Scientist: The target is a DinB family protein from Flavobacteriaceae, and the site is a mostly helical surface with a short stretch of strand. The target sequence is: MDYLFTILIQNRKLLYAILRKTRTEDLFVIPDGFRNHLYWNIAHVVVTQQLITYGLSDLPLKVPPDWVKRYAKGTVPDNEAVPDSEITQLEELLLATIEQTREDFRNGIFKTYKAYTTSTGVRLGSLEEALAFNVYHEGLHLGAVLALKKAINA

The starting design is a 94-residue minibinder: HESFEEGFDGLDEDARILFEFMRLFAQALIQHIKNREFARQLFRAYLAFQAALARELFDDEEFGRLFDLFRRLREQAFSGNPDDPEFQEFLQRQ

Modelled complex:
């Protein structure tokens, strides 16, 4: 299982670099042909990781509760400005959430898992399968982020 | 037939990022996911998504090179042939 966490950490470092290096206004640009922006994709990755690990294990999430309402699957960006304090918190949580999940996994914190079928038809029947799906899902959003970057810089 | 590193070095930076992620993901699925059908389905879904994305992002030559690397990776990772030397290399010796 350490390999799954290693991949997640490497991906989170790439997202962290993009979040910090991108001009703040560019984080919120929705280019033609897209339905969301860089910031939404990065926050969505963090929220989804929490939902499919802690949420489906009947454990408290480690992110602010309002982020689920704003960044979970099926949401779209609203027009409300995101304060700098939230952006700083996302920068911290990108790595912290994966590191905390790795520690909690090693300490046997995850006891049960509620089976769940994702919108793409993938059935998650265990935390192991949820972690593998999370690697897949964060890879999808890495691809989306790279596509958004290219569109913004065109 | 060159190593993955040969094809990798000739890629655009974003294409290299996508391939490296896919390579590490394939290794993790082989070594750590017990449900083999789940692992194959998940990798196939990711390959299909990345192929669609790469077609949008890259010209025909770069797309073809990246897609060939993804397909070779999938075949090696999920051939199921225990005597395949590249498959054995992915499994990492105990």
């Amino acid at each position: 299982m350490d390999y799954l966490f290693t991949i997640l950490i490497q991906n989170r470092k790439l997202l962290y670099a993009i979040l910090r290096k991108t001009r703040t206004e560019d984080l919120f640009v929705i280019p033609d042909g897209f339905r969301n922006h860089l910031y939404w994709n990065i926050a969505h990755v963090v929220v989804t990781q929490q939902l499919i690990t802690y949420g489906l294990s009947d454990l408290p999430l480690k992110v602010p509760p309002d982020w689920v309402k704003r960044y979970a699957k099926g949401t779209v960006p609203d027009n409300e400005a995101v304060p700098d304090s939230e952006i700083t918190q996302l920068e911290e949580l990108l790595l912290a959430t994966i590191e905390q999940t790795r520690e909690d996994f090693r300490n046997g914190i995850f006891k049960t898992y509620k089976a769940y079928t994702t919108s793409t038809g993938v059935r998650l029947g265990s935390l192991e399968e949820a972690l593998a799906f999370n690697v897949y899902h964060e890879g999808l959003h890495l691809g989306a982020v790279l596509a958004l970057k290219k569109a913004i810089n065109a | 037939h060159e190593s993955f590193e040969e094809g990798f070095d000739g890629l655009d930076e974003d294409a290299r990022i996508l391939f490296e992620f896919m390579r590490l993901f394939a290794q993790a699925l082989i070594q750590h996911i017990k449900n083999r059908e789940f692992a194959r389905q998940l990798f196939r879904a990711y390959l299909a998504f990345q192929a669609a994305l790469a077609r949008e992002l890259f010209d025909d030559e770069e797309f073809g090179r990246l897609f060939d690397l993804f397909r070779r990776l999938r075949e090696q990772a999920f051939s199921g042939n225990p005597d395949d030397p590249e498959f054995q290399e992915f499994l990492q010796r105990q």

How do they meet?

Colleague: Every structure and binding outcome here comes from computation, with nothing measured in an assay. The binder's second and third helices, and the loop between them, lie against the target's N-terminal helix, its strand around Val122, and its helical stretch from Glu128 to Lys150. Each mutant is compared with the template, meaning the best design so far.

Scientist: Is the p.Leu57Phe mutant predicted to be the better binder?

Colleague: No, it is predicted worse, so the template stays. Leu57, in the binder's third helix, rests against target Ala147 and Lys150, and its backbone hydrogen-bonds to that lysine. Phenylalanine keeps Ala147 and reaches target Phe34 but loses Lys150. Binder Gln50 gains a hydrogen bond to the backbone of target Gly139, apparently too little to offset a rigid ring's poorer fit.

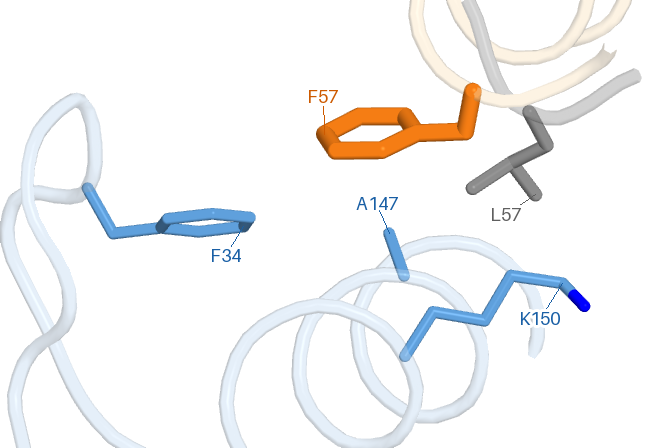
The p.Leu57Phe replacement, with the old side chain gray, the new one orange, and target Phe34, Ala147 and Lys150 blue. Each close-up shows one of several predicted models, with close polar atoms joined by dashes; the text follows the consensus of the predictions, so the two can differ.

Scientist: Does p.Phe38Tyr reduce the binder's hold on the target?

Colleague: Yes, the predicted hold is greatly reduced. Phe38, in the third helix, nestles against target Val122, Leu124 and Glu129. With tyrosine, the binder cannot be placed reliably. The added hydroxyl may be costly to bury in this largely nonpolar patch.

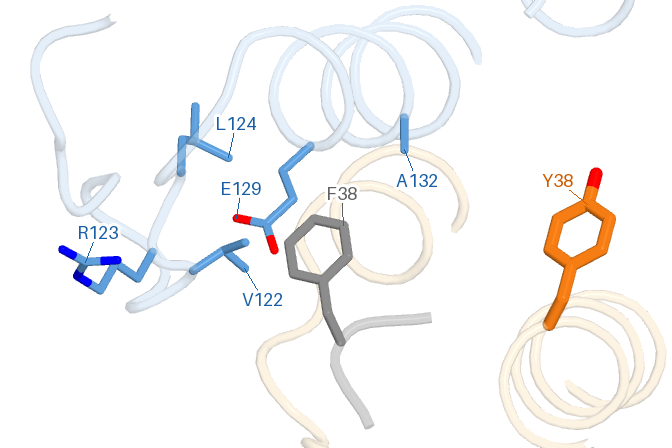
The p.Phe38Tyr replacement, overlaid on the template's pose, near target Val122, Leu124 and Glu129.

Scientist: What is the expected binding outcome of p.Leu42Ala?

Colleague: Probably much diminished binding. Leu42, a helical turn further along, sits among target Ala132, Phe133 and Tyr136. The mutant has no dependable bound arrangement, but alanine presumably leaves that hydrophobic space unfilled.

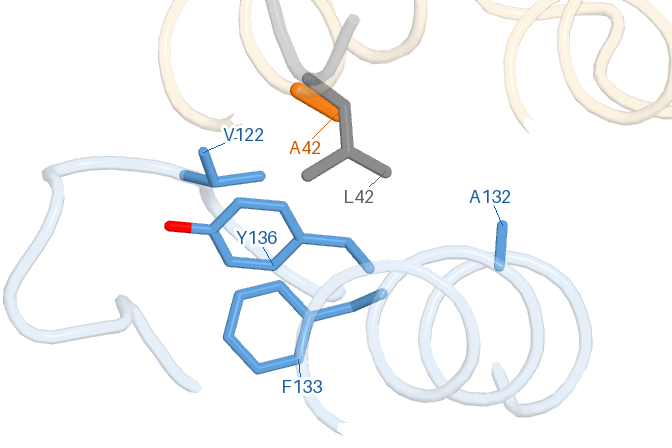
The p.Leu42Ala replacement beside target Ala132, Phe133 and Tyr136.

Scientist: Is p.Leu42Trp predicted to bind better?

Colleague: No, it is predicted far worse, and how it docks is uncertain. Tryptophan is probably too bulky for leucine's place against target Ala132, Phe133 and Tyr136. Taken with alanine, this suggests that size matters as well as hydrophobicity.

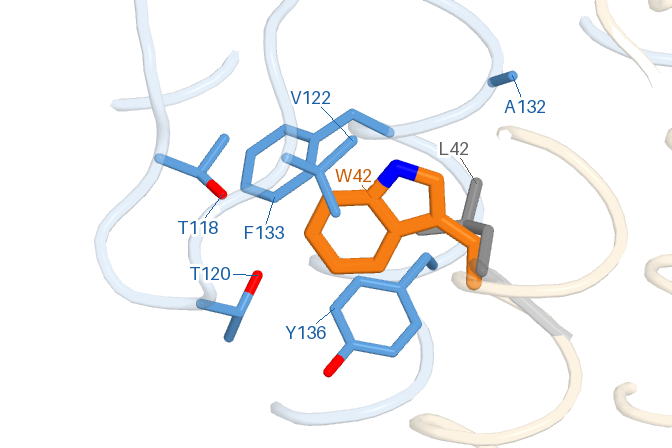
The p.Leu42Trp replacement with target Thr118, Thr120, Ala132, Phe133 and Tyr136.

Scientist: Does p.Leu18Thr loosen the hold?

Colleague: Yes, the modelled hold is far weaker. Leu18, in the binder's second helix, leans on target Leu146. Threonine is shorter, polar and less comfortable in a helix. Any of these could matter, since the mutant yields no trustworthy complex to inspect.

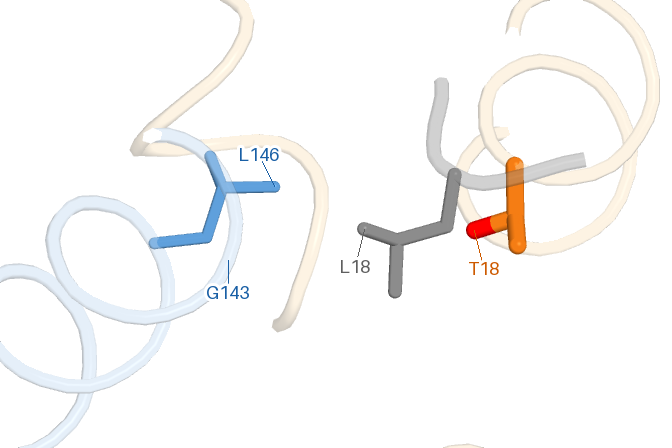
The p.Leu18Thr replacement, overlaid on the template's pose, near target Gly143 and Leu146.

Scientist: What is expected from p.Phe38Leu + p.Leu53Phe?

Colleague: Probably much poorer binding, so the starting design remains the template. There, binder Phe38 meets target Val122, Leu124 and Glu129, while Leu53, also in the third helix, covers target Gly143. The mutant's placement is unresolved. Removing one ring could leave a gap and adding the other could crowd the interface, but neither replacement can be blamed alone.

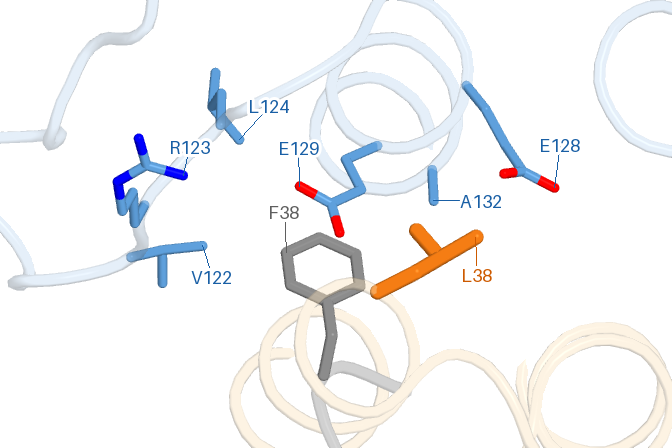
The p.Phe38Leu replacement, overlaid on the template's pose, near target Val122, Leu124 and Glu129.

Scientist: Is p.Tyr46Ala predicted to be the better binder?

Colleague: Yes, it is predicted better and becomes the template. Tyr46, in the third helix, touches target Tyr136, Gly139 and Leu140, whereas alanine keeps only Tyr136. Elsewhere, binder Ile17 now meets target Leu142, and binder Gln50 hydrogen-bonds to the backbone of target Gly139. Removing a bulky ring may let the helices settle more favorably, even at the cost of local contacts.

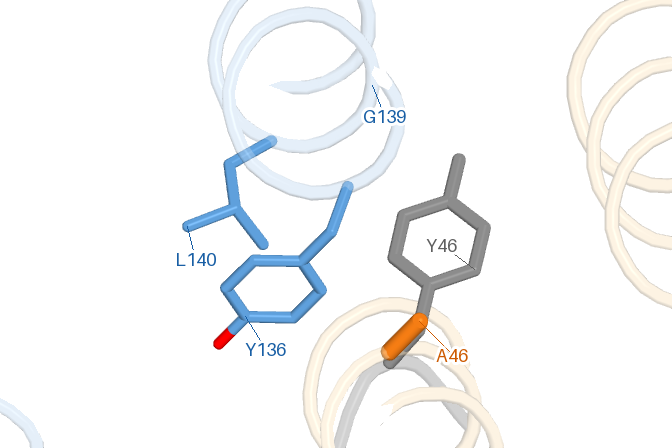
The p.Tyr46Ala replacement facing target Tyr136, Gly139 and Leu140.

Scientist: Does p.Leu57Met weaken that template's hold?

Colleague: No, the predicted hold becomes firmer, and Met57 is carried forward with Ala46. In this template, Leu57 touches target Ala147 and makes a backbone hydrogen bond to Lys150. Methionine lacks that bond but lies along target Leu146, Ala147 and Lys150, while binder Ile17 loses target Leu142. A flexible chain plausibly follows this surface better than branched leucine or rigid phenylalanine.

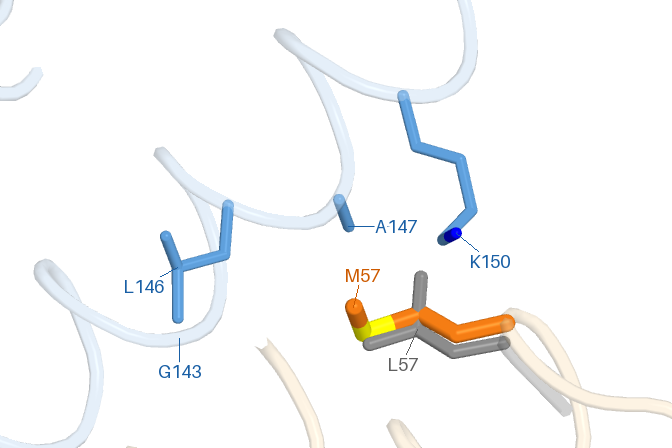
The p.Leu57Met replacement alongside target Leu146, Ala147 and Lys150.

Scientist: What is the expected outcome of p.Leu24Gln + p.Phe49Asp?

Colleague: Probably improved binding, and both replacements enter the template. In the second helix, Gln24 keeps leucine's contacts with target Tyr3 and Ile7 and adds a hydrogen bond to Gln10. In the third, Asp49 keeps phenylalanine's contact with target Leu140 and also touches and hydrogen-bonds to Tyr136. Each polar group finds a partner without giving up packing, though this mutant cannot apportion the credit.

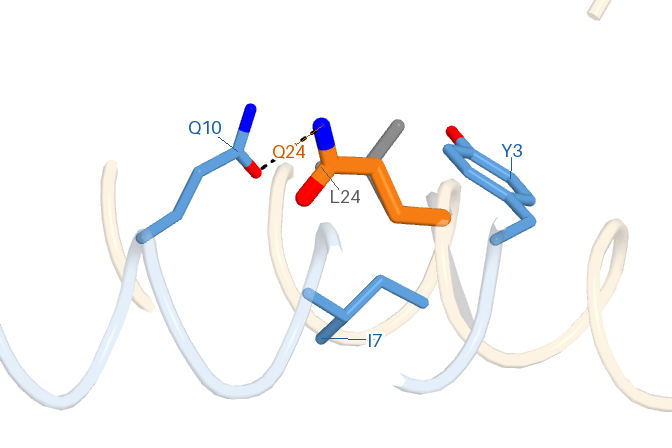
The p.Leu24Gln replacement with target Tyr3, Ile7 and Gln10.

Scientist: Is p.Asp49Met predicted to improve on that?

Colleague: No, it is predicted worse, so Asp49 stays. Methionine still touches target Tyr136 and Leu140 but loses the hydrogen bond to the tyrosine. This suggests that aspartate's polar interaction contributes something nonpolar contact does not supply.

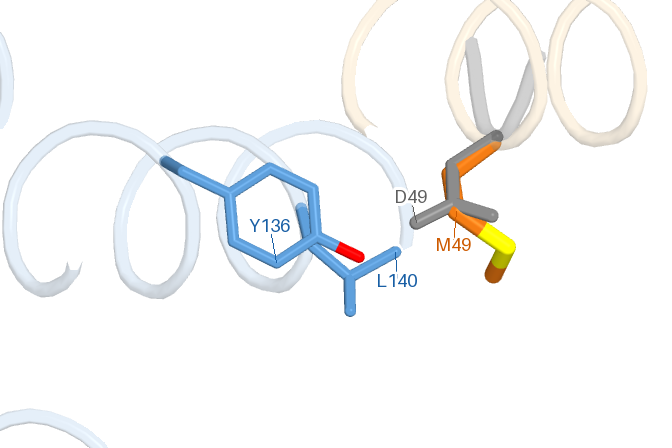
The p.Asp49Met replacement next to target Tyr136 and Leu140.

Scientist: Does p.Ile33Asp + p.Phe38Glu reduce the hold?

Colleague: Yes, the computed hold falls sharply. Ile33, in the binder's loop, touches target Ala132, while aspartate finds no lasting contact. Glu38 trades the ring's packing for a negative charge near target Glu129, which probably repels it. Binder Gln24 loses target Tyr3 and Gln10, and binder Asn35 loses its hydrogen bond to Glu129. New contacts, from binder Phe21 to target Asn11 and binder Leu42 to target Val122, apparently cannot compensate. Either replacement, or both, could be responsible.

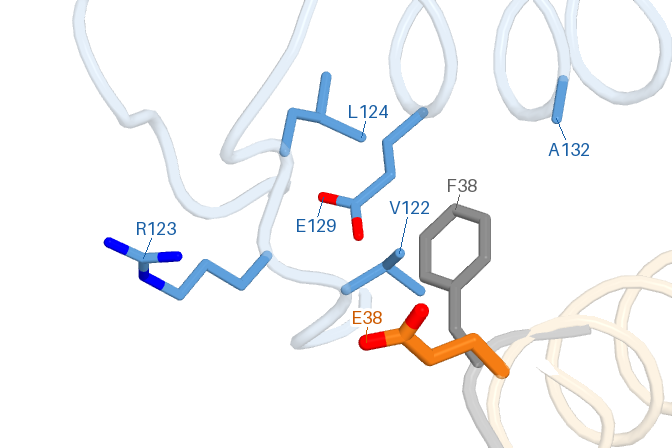
The p.Phe38Glu replacement near target Val122, Leu124 and Glu129.

Scientist: What binding outcome is expected for p.Phe38Ile + p.Leu42Phe?

Colleague: Probably greatly diminished binding. Ile38 keeps none of phenylalanine's steady contacts. Phe42 retains target Ala132 and Phe133 but exchanges Tyr136 for Val122. Binder Gln24, Ala28 and Asn35 also lose their respective contacts with target Tyr3, Leu4 and Glu129. Moving the ring a turn along the helix seems not to reproduce the original fit, although the two effects cannot be separated.

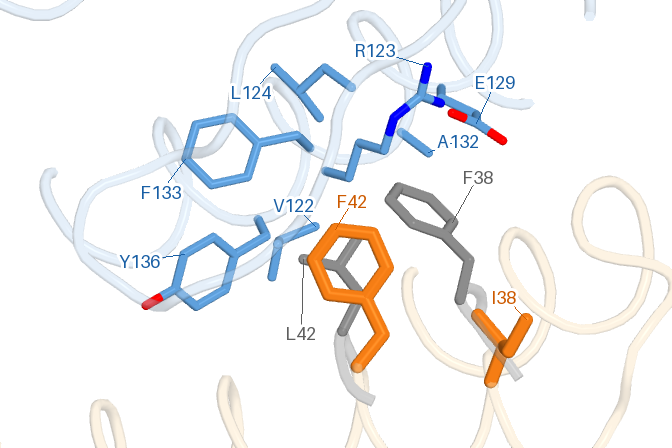
The p.Phe38Ile + p.Leu42Phe replacements among target Val122, Leu124, Ala132, Phe133 and Tyr136.

Scientist: Is p.Gln92Ala predicted to be the better binder?

Colleague: No, it is predicted comparable, and the template stays. Position 92 lies in the binder's fifth helix, where neither side chain makes sustained contact with the target.

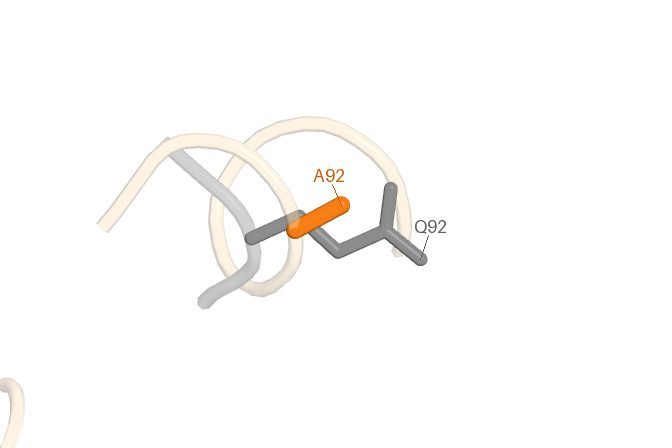
The p.Gln92Ala replacement, with no target residue close enough to draw.

Scientist: Does p.Gln31Arg weaken the hold?

Colleague: No, the predicted hold is essentially unaffected, and Gln31 remains. This second-helix residue only grazes target Tyr3, and arginine finds no stable partner, so little seems lost or gained.

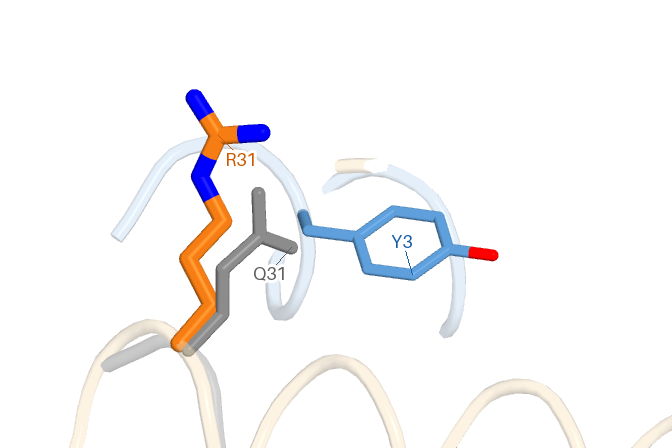
The p.Gln31Arg replacement near target Tyr3.

Scientist: What is expected of p.Gln27Gly + p.Ile33Met?

Colleague: Probably about the same binding, so neither is kept. Gln27, in the second helix, lies against target Tyr3 and hydrogen-bonds to it, whereas glycine hardly reaches it. Met33 retains isoleucine's contact with target Ala132 and adds Met1 and Glu128, while binder Asn35 loses its bond to target Glu129. The gains and losses may cancel.

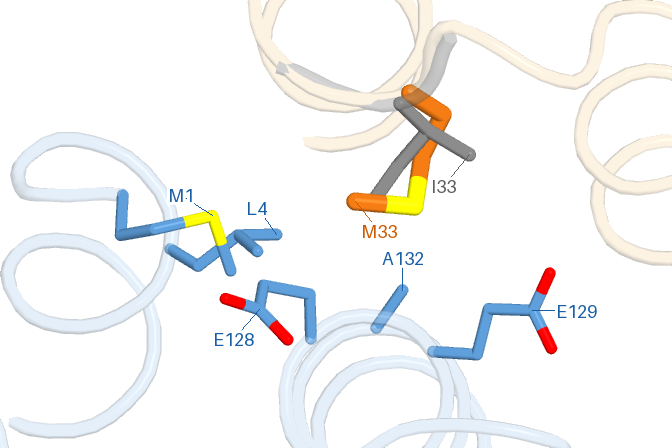
The p.Ile33Met replacement with target Met1, Glu128 and Ala132.

Scientist: Is p.Leu53Ile predicted to bind better?

Colleague: No, it is predicted comparable, and Leu53 stays. Both side chains cover target Gly143, suggesting that this spot tolerates different branching at the same size.

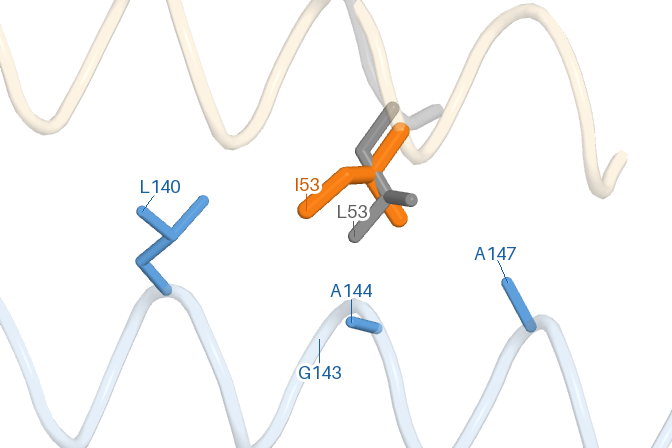
The p.Leu53Ile replacement opposite target Leu140, Gly143, Ala144 and Ala147.

Scientist: Which design comes out best overall?

Colleague: The one carrying p.Leu24Gln + p.Tyr46Ala + p.Phe49Asp + p.Leu57Met. It is predicted to bind far better than the starting design, with a confidently modelled interface. Its sequence is: HESFEEGFDGLDEDARILFEFMRQFAQALIQHIKNREFARQLFRAALADQAALAREMFDDEEFGRLFDLFRRLREQAFSGNPDDPEFQEFLQRQ

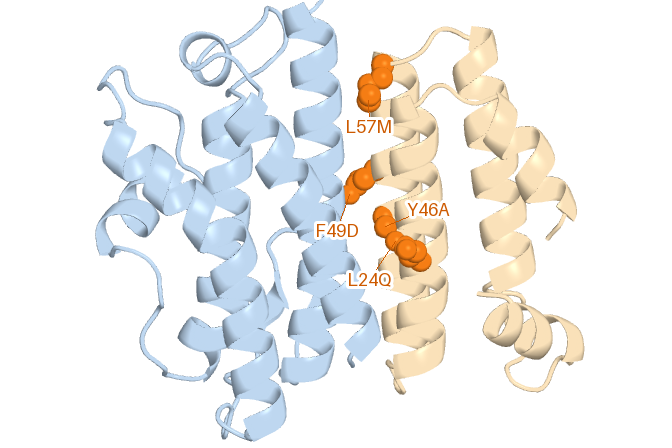
The whole final complex, with the target pale blue, the binder pale orange, and side chains that differ from the start as orange spheres.

Scientist: What does this target want from a binder?

Colleague: The predictions favor a closely fitted hydrophobic core: binder Phe38 against target Val122 and Leu124, and binder Leu42 against target Ala132, Phe133 and Tyr136, with leucine also preferred over threonine at binder position 18. Binder Phe21 and Phe25 both contact target Val135, though their importance is untested. Along the binder's third helix, the preference is for a small residue at 46, leucine or isoleucine at 53, and flexible methionine at 57.

Polar side chains appear welcome where they have partners, as binder Asp49 does in target Tyr136 and, less certainly, binder Gln24 does in target Gln10. The predictions argue against shrinking or enlarging Leu42, adding a hydroxyl to Phe38, and placing aromatic rings at 46 or 57. On evidence from paired replacements only, they also discourage removing the ring at 38 or putting a negative charge there, beside target Glu129.